Engineer: The target is a polyketide cyclase from Corynebacterium.

Target sequence: MSPSSAPPPDQKIYEIARDLPRLPAWASGLASGTLSLIDANSLHLESPMGLVHTEFTPINTYGILDHVVTLPDGTKVLNPFRVIPHDTGSELIFTVRPNENFEEDCQAVAADLERLVALAEK

Starting minibinder sequence: MSKKSKTKYRTARVYAYEYDKDDEDKLGGLVILKIIVYRDTSLEQVLRRALERLGLSLDDVLEVEIYPDKIIARVRNKKGNLILLVPFFEKER

All structures and binding effects here come from computation, not measurement.

Is the binder's L33F variant predicted to improve on the starting design, our first reference?

Analyst: No, it is a step backward, so the reference stays. L33 sits in the binder's second strand and rests against target I93. With phenylalanine there, the binder has no reliable placement on the target. The large nonpolar ring may suit this spot poorly, but there are no new contacts to confirm that.

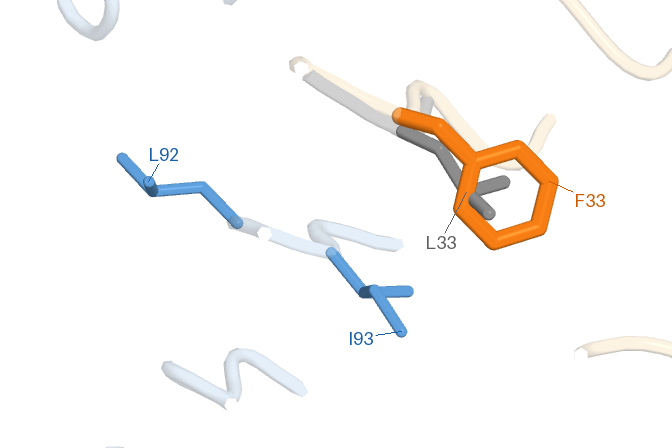
Binder substitution L33F, with the old side chain in gray, the new one in orange, and target L92 and I93 in blue. In every panel, a dashed line is a polar contact in that particular model; the text follows the consensus of the predictions, so the two can differ.

Engineer: Up, down or flat: how does K4D affect predicted binding?

Analyst: Flat, and the reference keeps K4. Neither lysine nor aspartate makes a lasting contact with the target from this binder loop, which probably explains why reversing the charge matters so little.

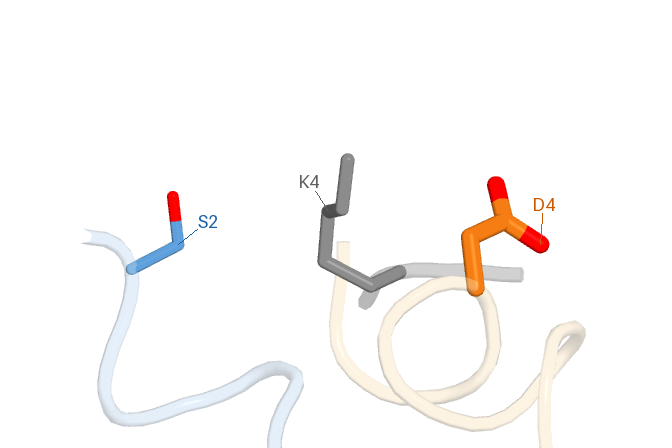
Binder substitution K4D, shown with target S2.

Engineer: Does G28L weaken or strengthen the binder's modelled grip?

Analyst: It strengthens it, and this variant becomes the reference. Position 28, in the binder's second strand, only grazes target P98 as either glycine or leucine, so the contacts don't explain the gain. One possibility is that replacing a flexible glycine steadies the strand.

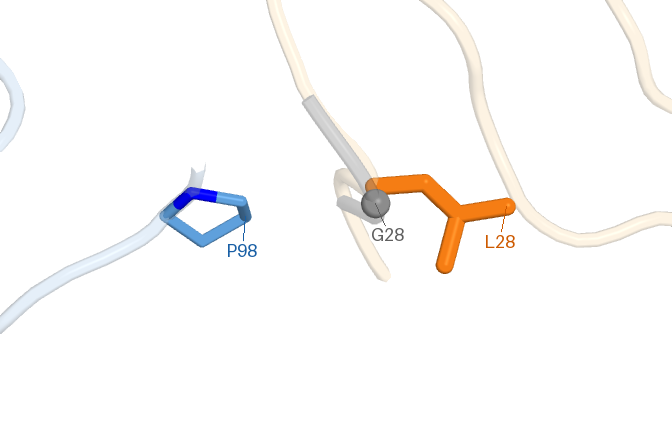
Binder substitution G28L, shown with target P98.

Engineer: Is the I32W variant predicted to bind more strongly than the reference?

Analyst: No, far more weakly, so I32 stays. In the reference, this second-strand residue forms a backbone-to-backbone hydrogen bond with target F94 while its side chain lies against V109 in a target helix. Tryptophan leaves no trustworthy model of the complex. I infer that its double ring fits poorly between the target's strand and helix.

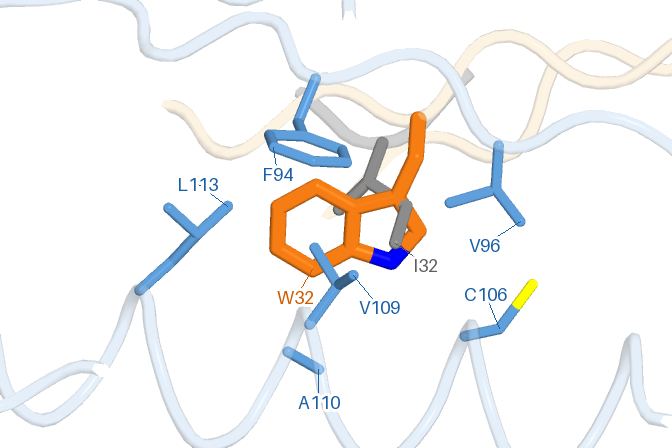
Binder substitution I32W, shown with target F94, V96, C106, V109, A110 and L113.

Engineer: Suppose L33H were present. Would we expect a poorer binder?

Analyst: No, a far better one. It joins G28L in the reference. Histidine keeps leucine's contact with target I93 and adds a hydrogen bond to target E91. Its compact polar ring seems suited to a site where a nonpolar side chain lies beside an acidic one.

Elsewhere, binder I35 gains contact with target H86, and the backbone of binder I36 hydrogen-bonds to that same residue. Binder E90 also loses an unfavorable closeness to target E114. The improvement comes despite losing the salt bridge from binder R13 to target E114 and the contact of binder R53 with target I93.

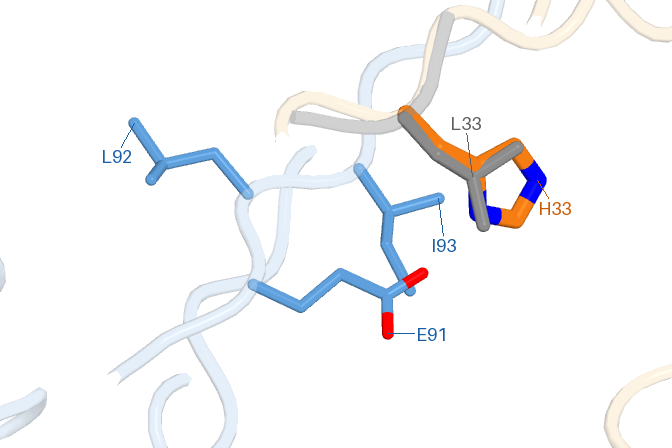
Binder substitution L33H, shown with target E91, L92 and I93.

Engineer: Is H33E predicted to be an improvement on this reference?

Analyst: No, it is a large step backward, and H33 is kept. Both the hydrogen bond to target E91 and the contact with target I93 disappear, and glutamate puts a negative charge beside E91. Binder E90 also comes close to target E114 again. Repulsion between acids is a likely cause, and a new contact between binder I32 and target C106 does not compensate.

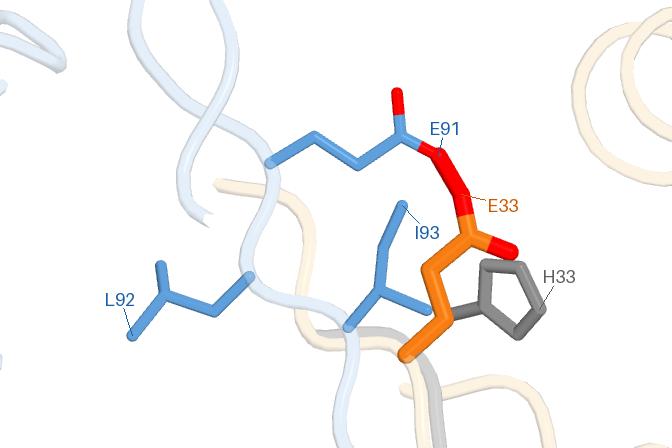
Binder substitution H33E, shown with target E91, L92 and I93.

Engineer: Does computed binding go up, go down or stay flat with H33Y?

Analyst: Down, so the reference is unchanged. Tyrosine still leans on target I93 but lacks histidine's hydrogen bond to target E91, and binder E90 again approaches the like-charged target E114. Tyrosine can donate a hydrogen bond, but its hydroxyl lies farther from the backbone than histidine's nitrogens, perhaps too far for this partner.

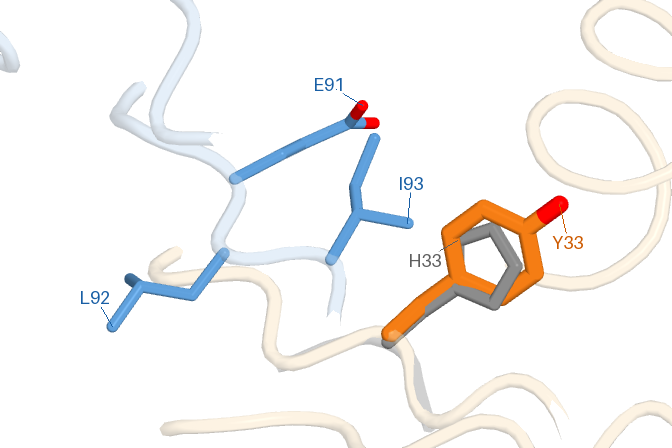
Binder substitution H33Y, shown with target E91, L92 and I93.

Engineer: Is I32Y expected to loosen or tighten the hold on the target?

Analyst: To loosen it greatly, and it is not carried forward. Isoleucine pairs its backbone with target F94 and touches target V109, whereas the tyrosine variant has no dependable bound arrangement. Together with the tryptophan result, this suggests that the site cannot accommodate a large aromatic side chain.

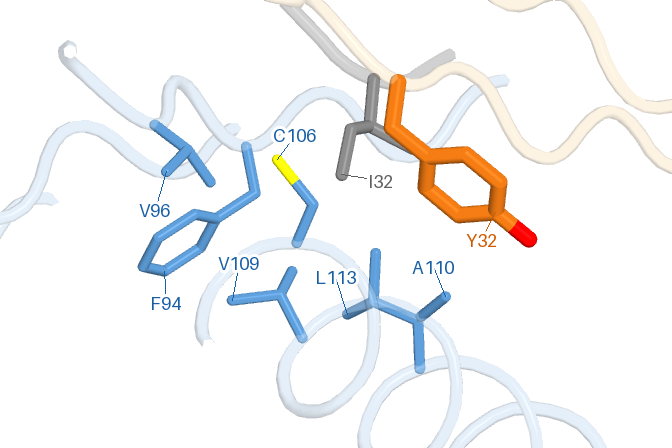
Binder substitution I32Y, shown with target F94, V96, C106, V109, A110 and L113.

Engineer: Is the L27W variant a stronger binder than the reference in the predictions?

Analyst: No, a much weaker one, so L27 remains. This leucine sits in the binder loop just before the second strand and makes a nonpolar contact with target F102. With tryptophan, the binder's position on the target becomes uncertain. The extra bulk may be hard to fit beside F102, though no specific clash can be identified.

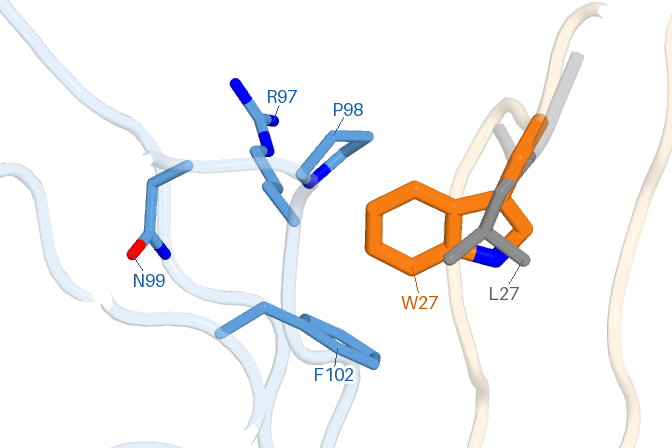
Binder substitution L27W, shown with target R97, P98, N99 and F102.

Engineer: Suppose the binder carried I32V. Would its predicted binding be poorer?

Analyst: Yes, far poorer, and the reference retains I32. Valine keeps isoleucine's branching near the backbone and is only one carbon smaller, yet the arrangement against target F94 and V109 gives way to no convincing complex. Since both larger and smaller replacements fare badly, I infer that this position depends on a close match of shape.

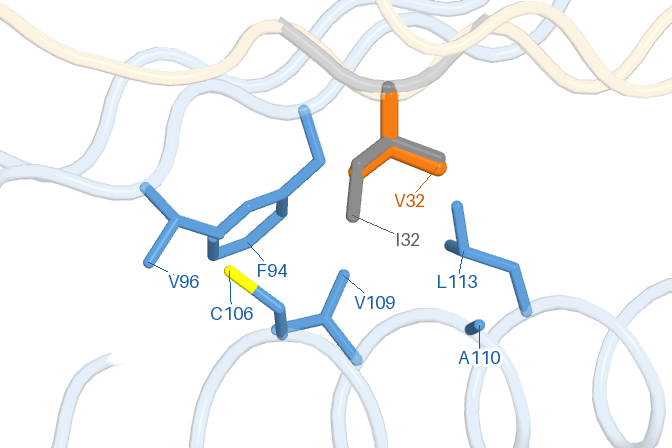
Binder substitution I32V, shown with target F94, V96, C106, V109, A110 and L113.

Engineer: Do the predictions make I35T an improvement?

Analyst: No, a major step backward, so I35 stays. From the binder's second strand, isoleucine lies against both target H86 and E91. The smaller, more polar threonine reaches only E91. Losing the packing against H86 is a plausible cause, and an added salt bridge between binder R49 and target D87 does not make up for it.

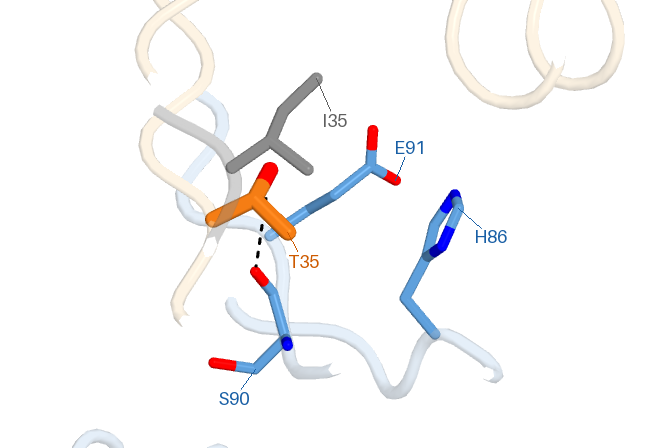
Binder substitution I35T, shown with target H86, S90 and E91.

Engineer: Up, down or flat: what does T7R do to modelled binding?

Analyst: Up, and the reference becomes T7R/G28L/L33H. Threonine in this binder loop touches target S5. Arginine instead forms a salt bridge with E121 in a target helix, probably helped by its long reach as well as its positive charge. Binder Y9 also gains a hydrogen bond to E121 and a contact with target P8, while binder I32 meets target C106, so the benefit may be spread over several contacts.

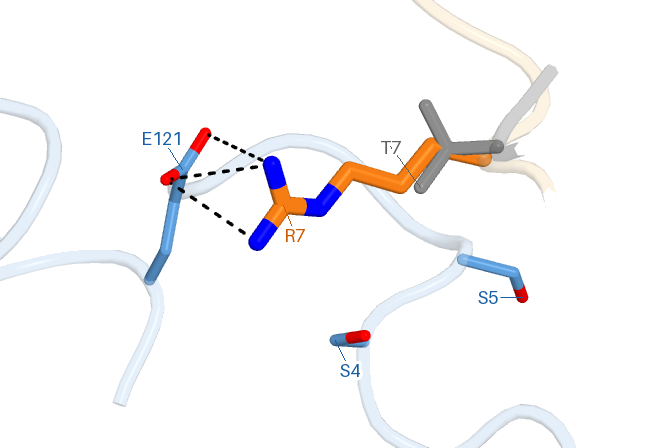
Binder substitution T7R, shown with target S4, S5 and E121.

Engineer: Does R7S weaken or strengthen the predicted grip?

Analyst: It weakens it, so R7 is kept. Serine gives up the salt bridge to target E121 and finds no stable partner. Binder Y9 loses its contacts with target P8 and E121, and binder I32 loses target C106. Binder Y9, R13 and I36 pick up contacts with target T88, E114 and P7, respectively, but these apparently count for less than the arrangement that comes with arginine.

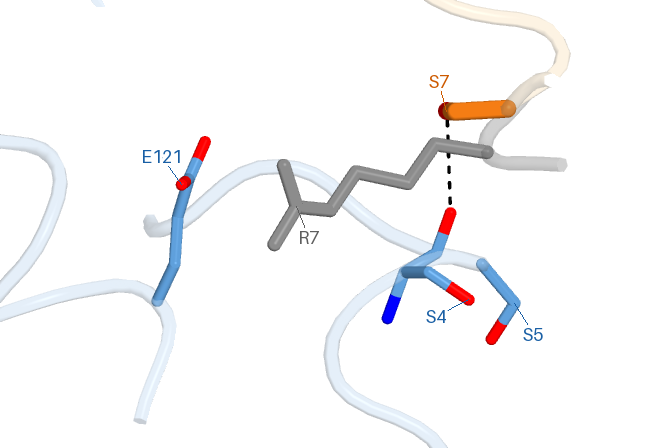
Binder substitution R7S, shown with target S4, S5 and E121.

Engineer: Is the A50I variant computed to be a stronger binder than the reference?

Analyst: No, about equivalent, and A50 stays. Alanine in the binder's first helix has no persistent target contact, and isoleucine only brushes target E91. Binder I36 gains packing against target P7 and V117, and binder Y38 against P7. However, the I36 backbone loses its hydrogen bonds to target H86 and T88, and binder R49 loses its salt bridge to E91. The gains and losses may roughly cancel.

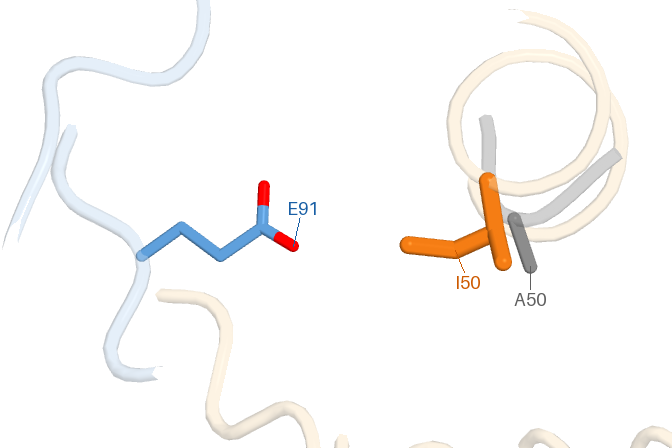
Binder substitution A50I, shown with target E91.

Engineer: Suppose H33Y were present now that the reference carries R7. Would we expect a poorer binder?

Analyst: Yes, a poorer one, and H33 stays again. As before, tyrosine preserves the contact with target I93 but drops the hydrogen bond to target E91. This time binder R49 also shifts its salt bridge from E91 to target D87, and binder I32 loses target C106. The preference for histidine holds in both backgrounds, supporting a role for its hydrogen bond.

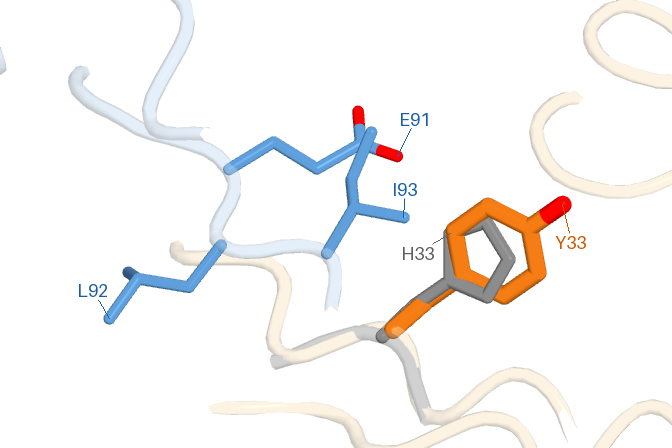
Binder substitution H33Y, shown with target E91, L92 and I93.

Engineer: Is R93Y predicted to improve on the reference?

Analyst: No, it is a step backward and is left out. R93, in the loop that ends the binder, has only a glancing contact with target E114, and tyrosine has no consistent one. Binder I36 gains contact with target P7, but binder E90 comes close to E114. Removing a positive charge near these two acids may be the cost, although the direct contact is too marginal to settle that.

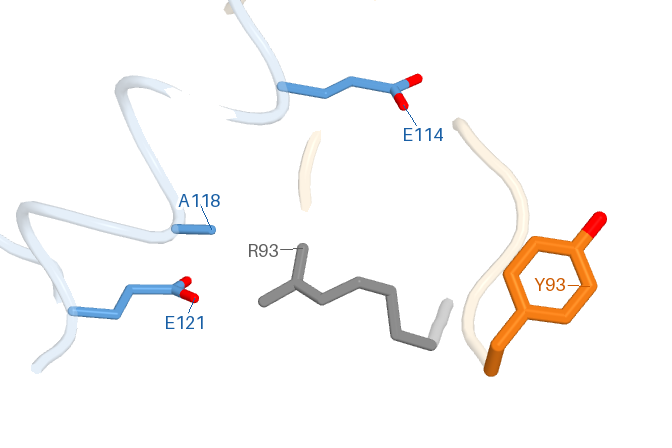
Binder substitution R93Y, shown with target E114, A118 and E121.

Engineer: With S5N in the binder, is predicted binding up, down or flat?

Analyst: Flat, so the reference stands. Neither serine nor asparagine engages the target steadily from this loop position, so exchanging one small polar side chain for another probably changes little at the interface.

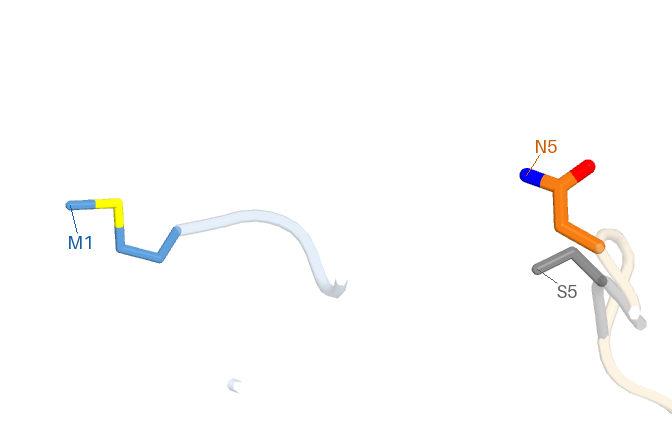
Binder substitution S5N, shown with target M1.

Engineer: Which design ranks best overall?

Analyst: The T7R/G28L/L33H variant, which is predicted to bind far better than the starting design and has a confidently modelled interface.

Its sequence is: MSKKSKRKYRTARVYAYEYDKDDEDKLLGLVIHKIIVYRDTSLEQVLRRALERLGLSLDDVLEVEIYPDKIIARVRNKKGNLILLVPFFEKER

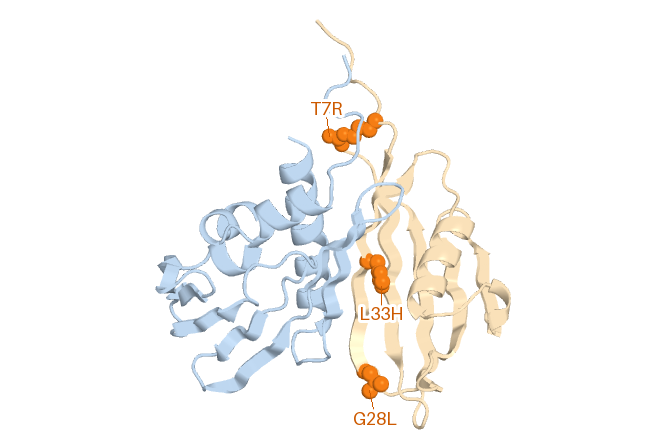
The whole final complex, with the target in pale blue, the binder in pale orange, and the side chains changed by T7R/G28L/L33H as orange spheres.

Engineer: What does this target want from a binder?

Analyst: The predictions favor a binder strand that pairs with the target's own strand. The backbones of binder L30, I32, K34 and I36 hydrogen-bond to those of target V96, F94, L92 and S90, respectively. Side chains then cover the neighboring helical surface: binder L27 meets target F102, L30 meets F102 and C106, I32 meets C106 and V109, and K34 meets L113 and V117. Among the side chains compared, leucine is preferred at binder position 27 and isoleucine at 32.

On the strand's other face, they favor a compact hydrogen-bonding ring, histidine, at binder position 33, serving target E91 and I93, and a nonpolar isoleucine at 35, against target H86 and E91. Binder R49 and R53 add salt bridges to E91. A long, positive side chain is favored at binder position 7, where it reaches target E121, and leucine beats glycine at 28 for reasons the contacts leave open.

In the binder, the predictions argue against large aromatics at 27, 32 and 33, against shrinking I32 to valine or I35 to threonine, and against replacing R7 with serine or R93 with tyrosine. They also disfavor an acid beside target E91, and possibly near target E114. The substitutions at binder positions 4, 5 and 50 make little predicted difference.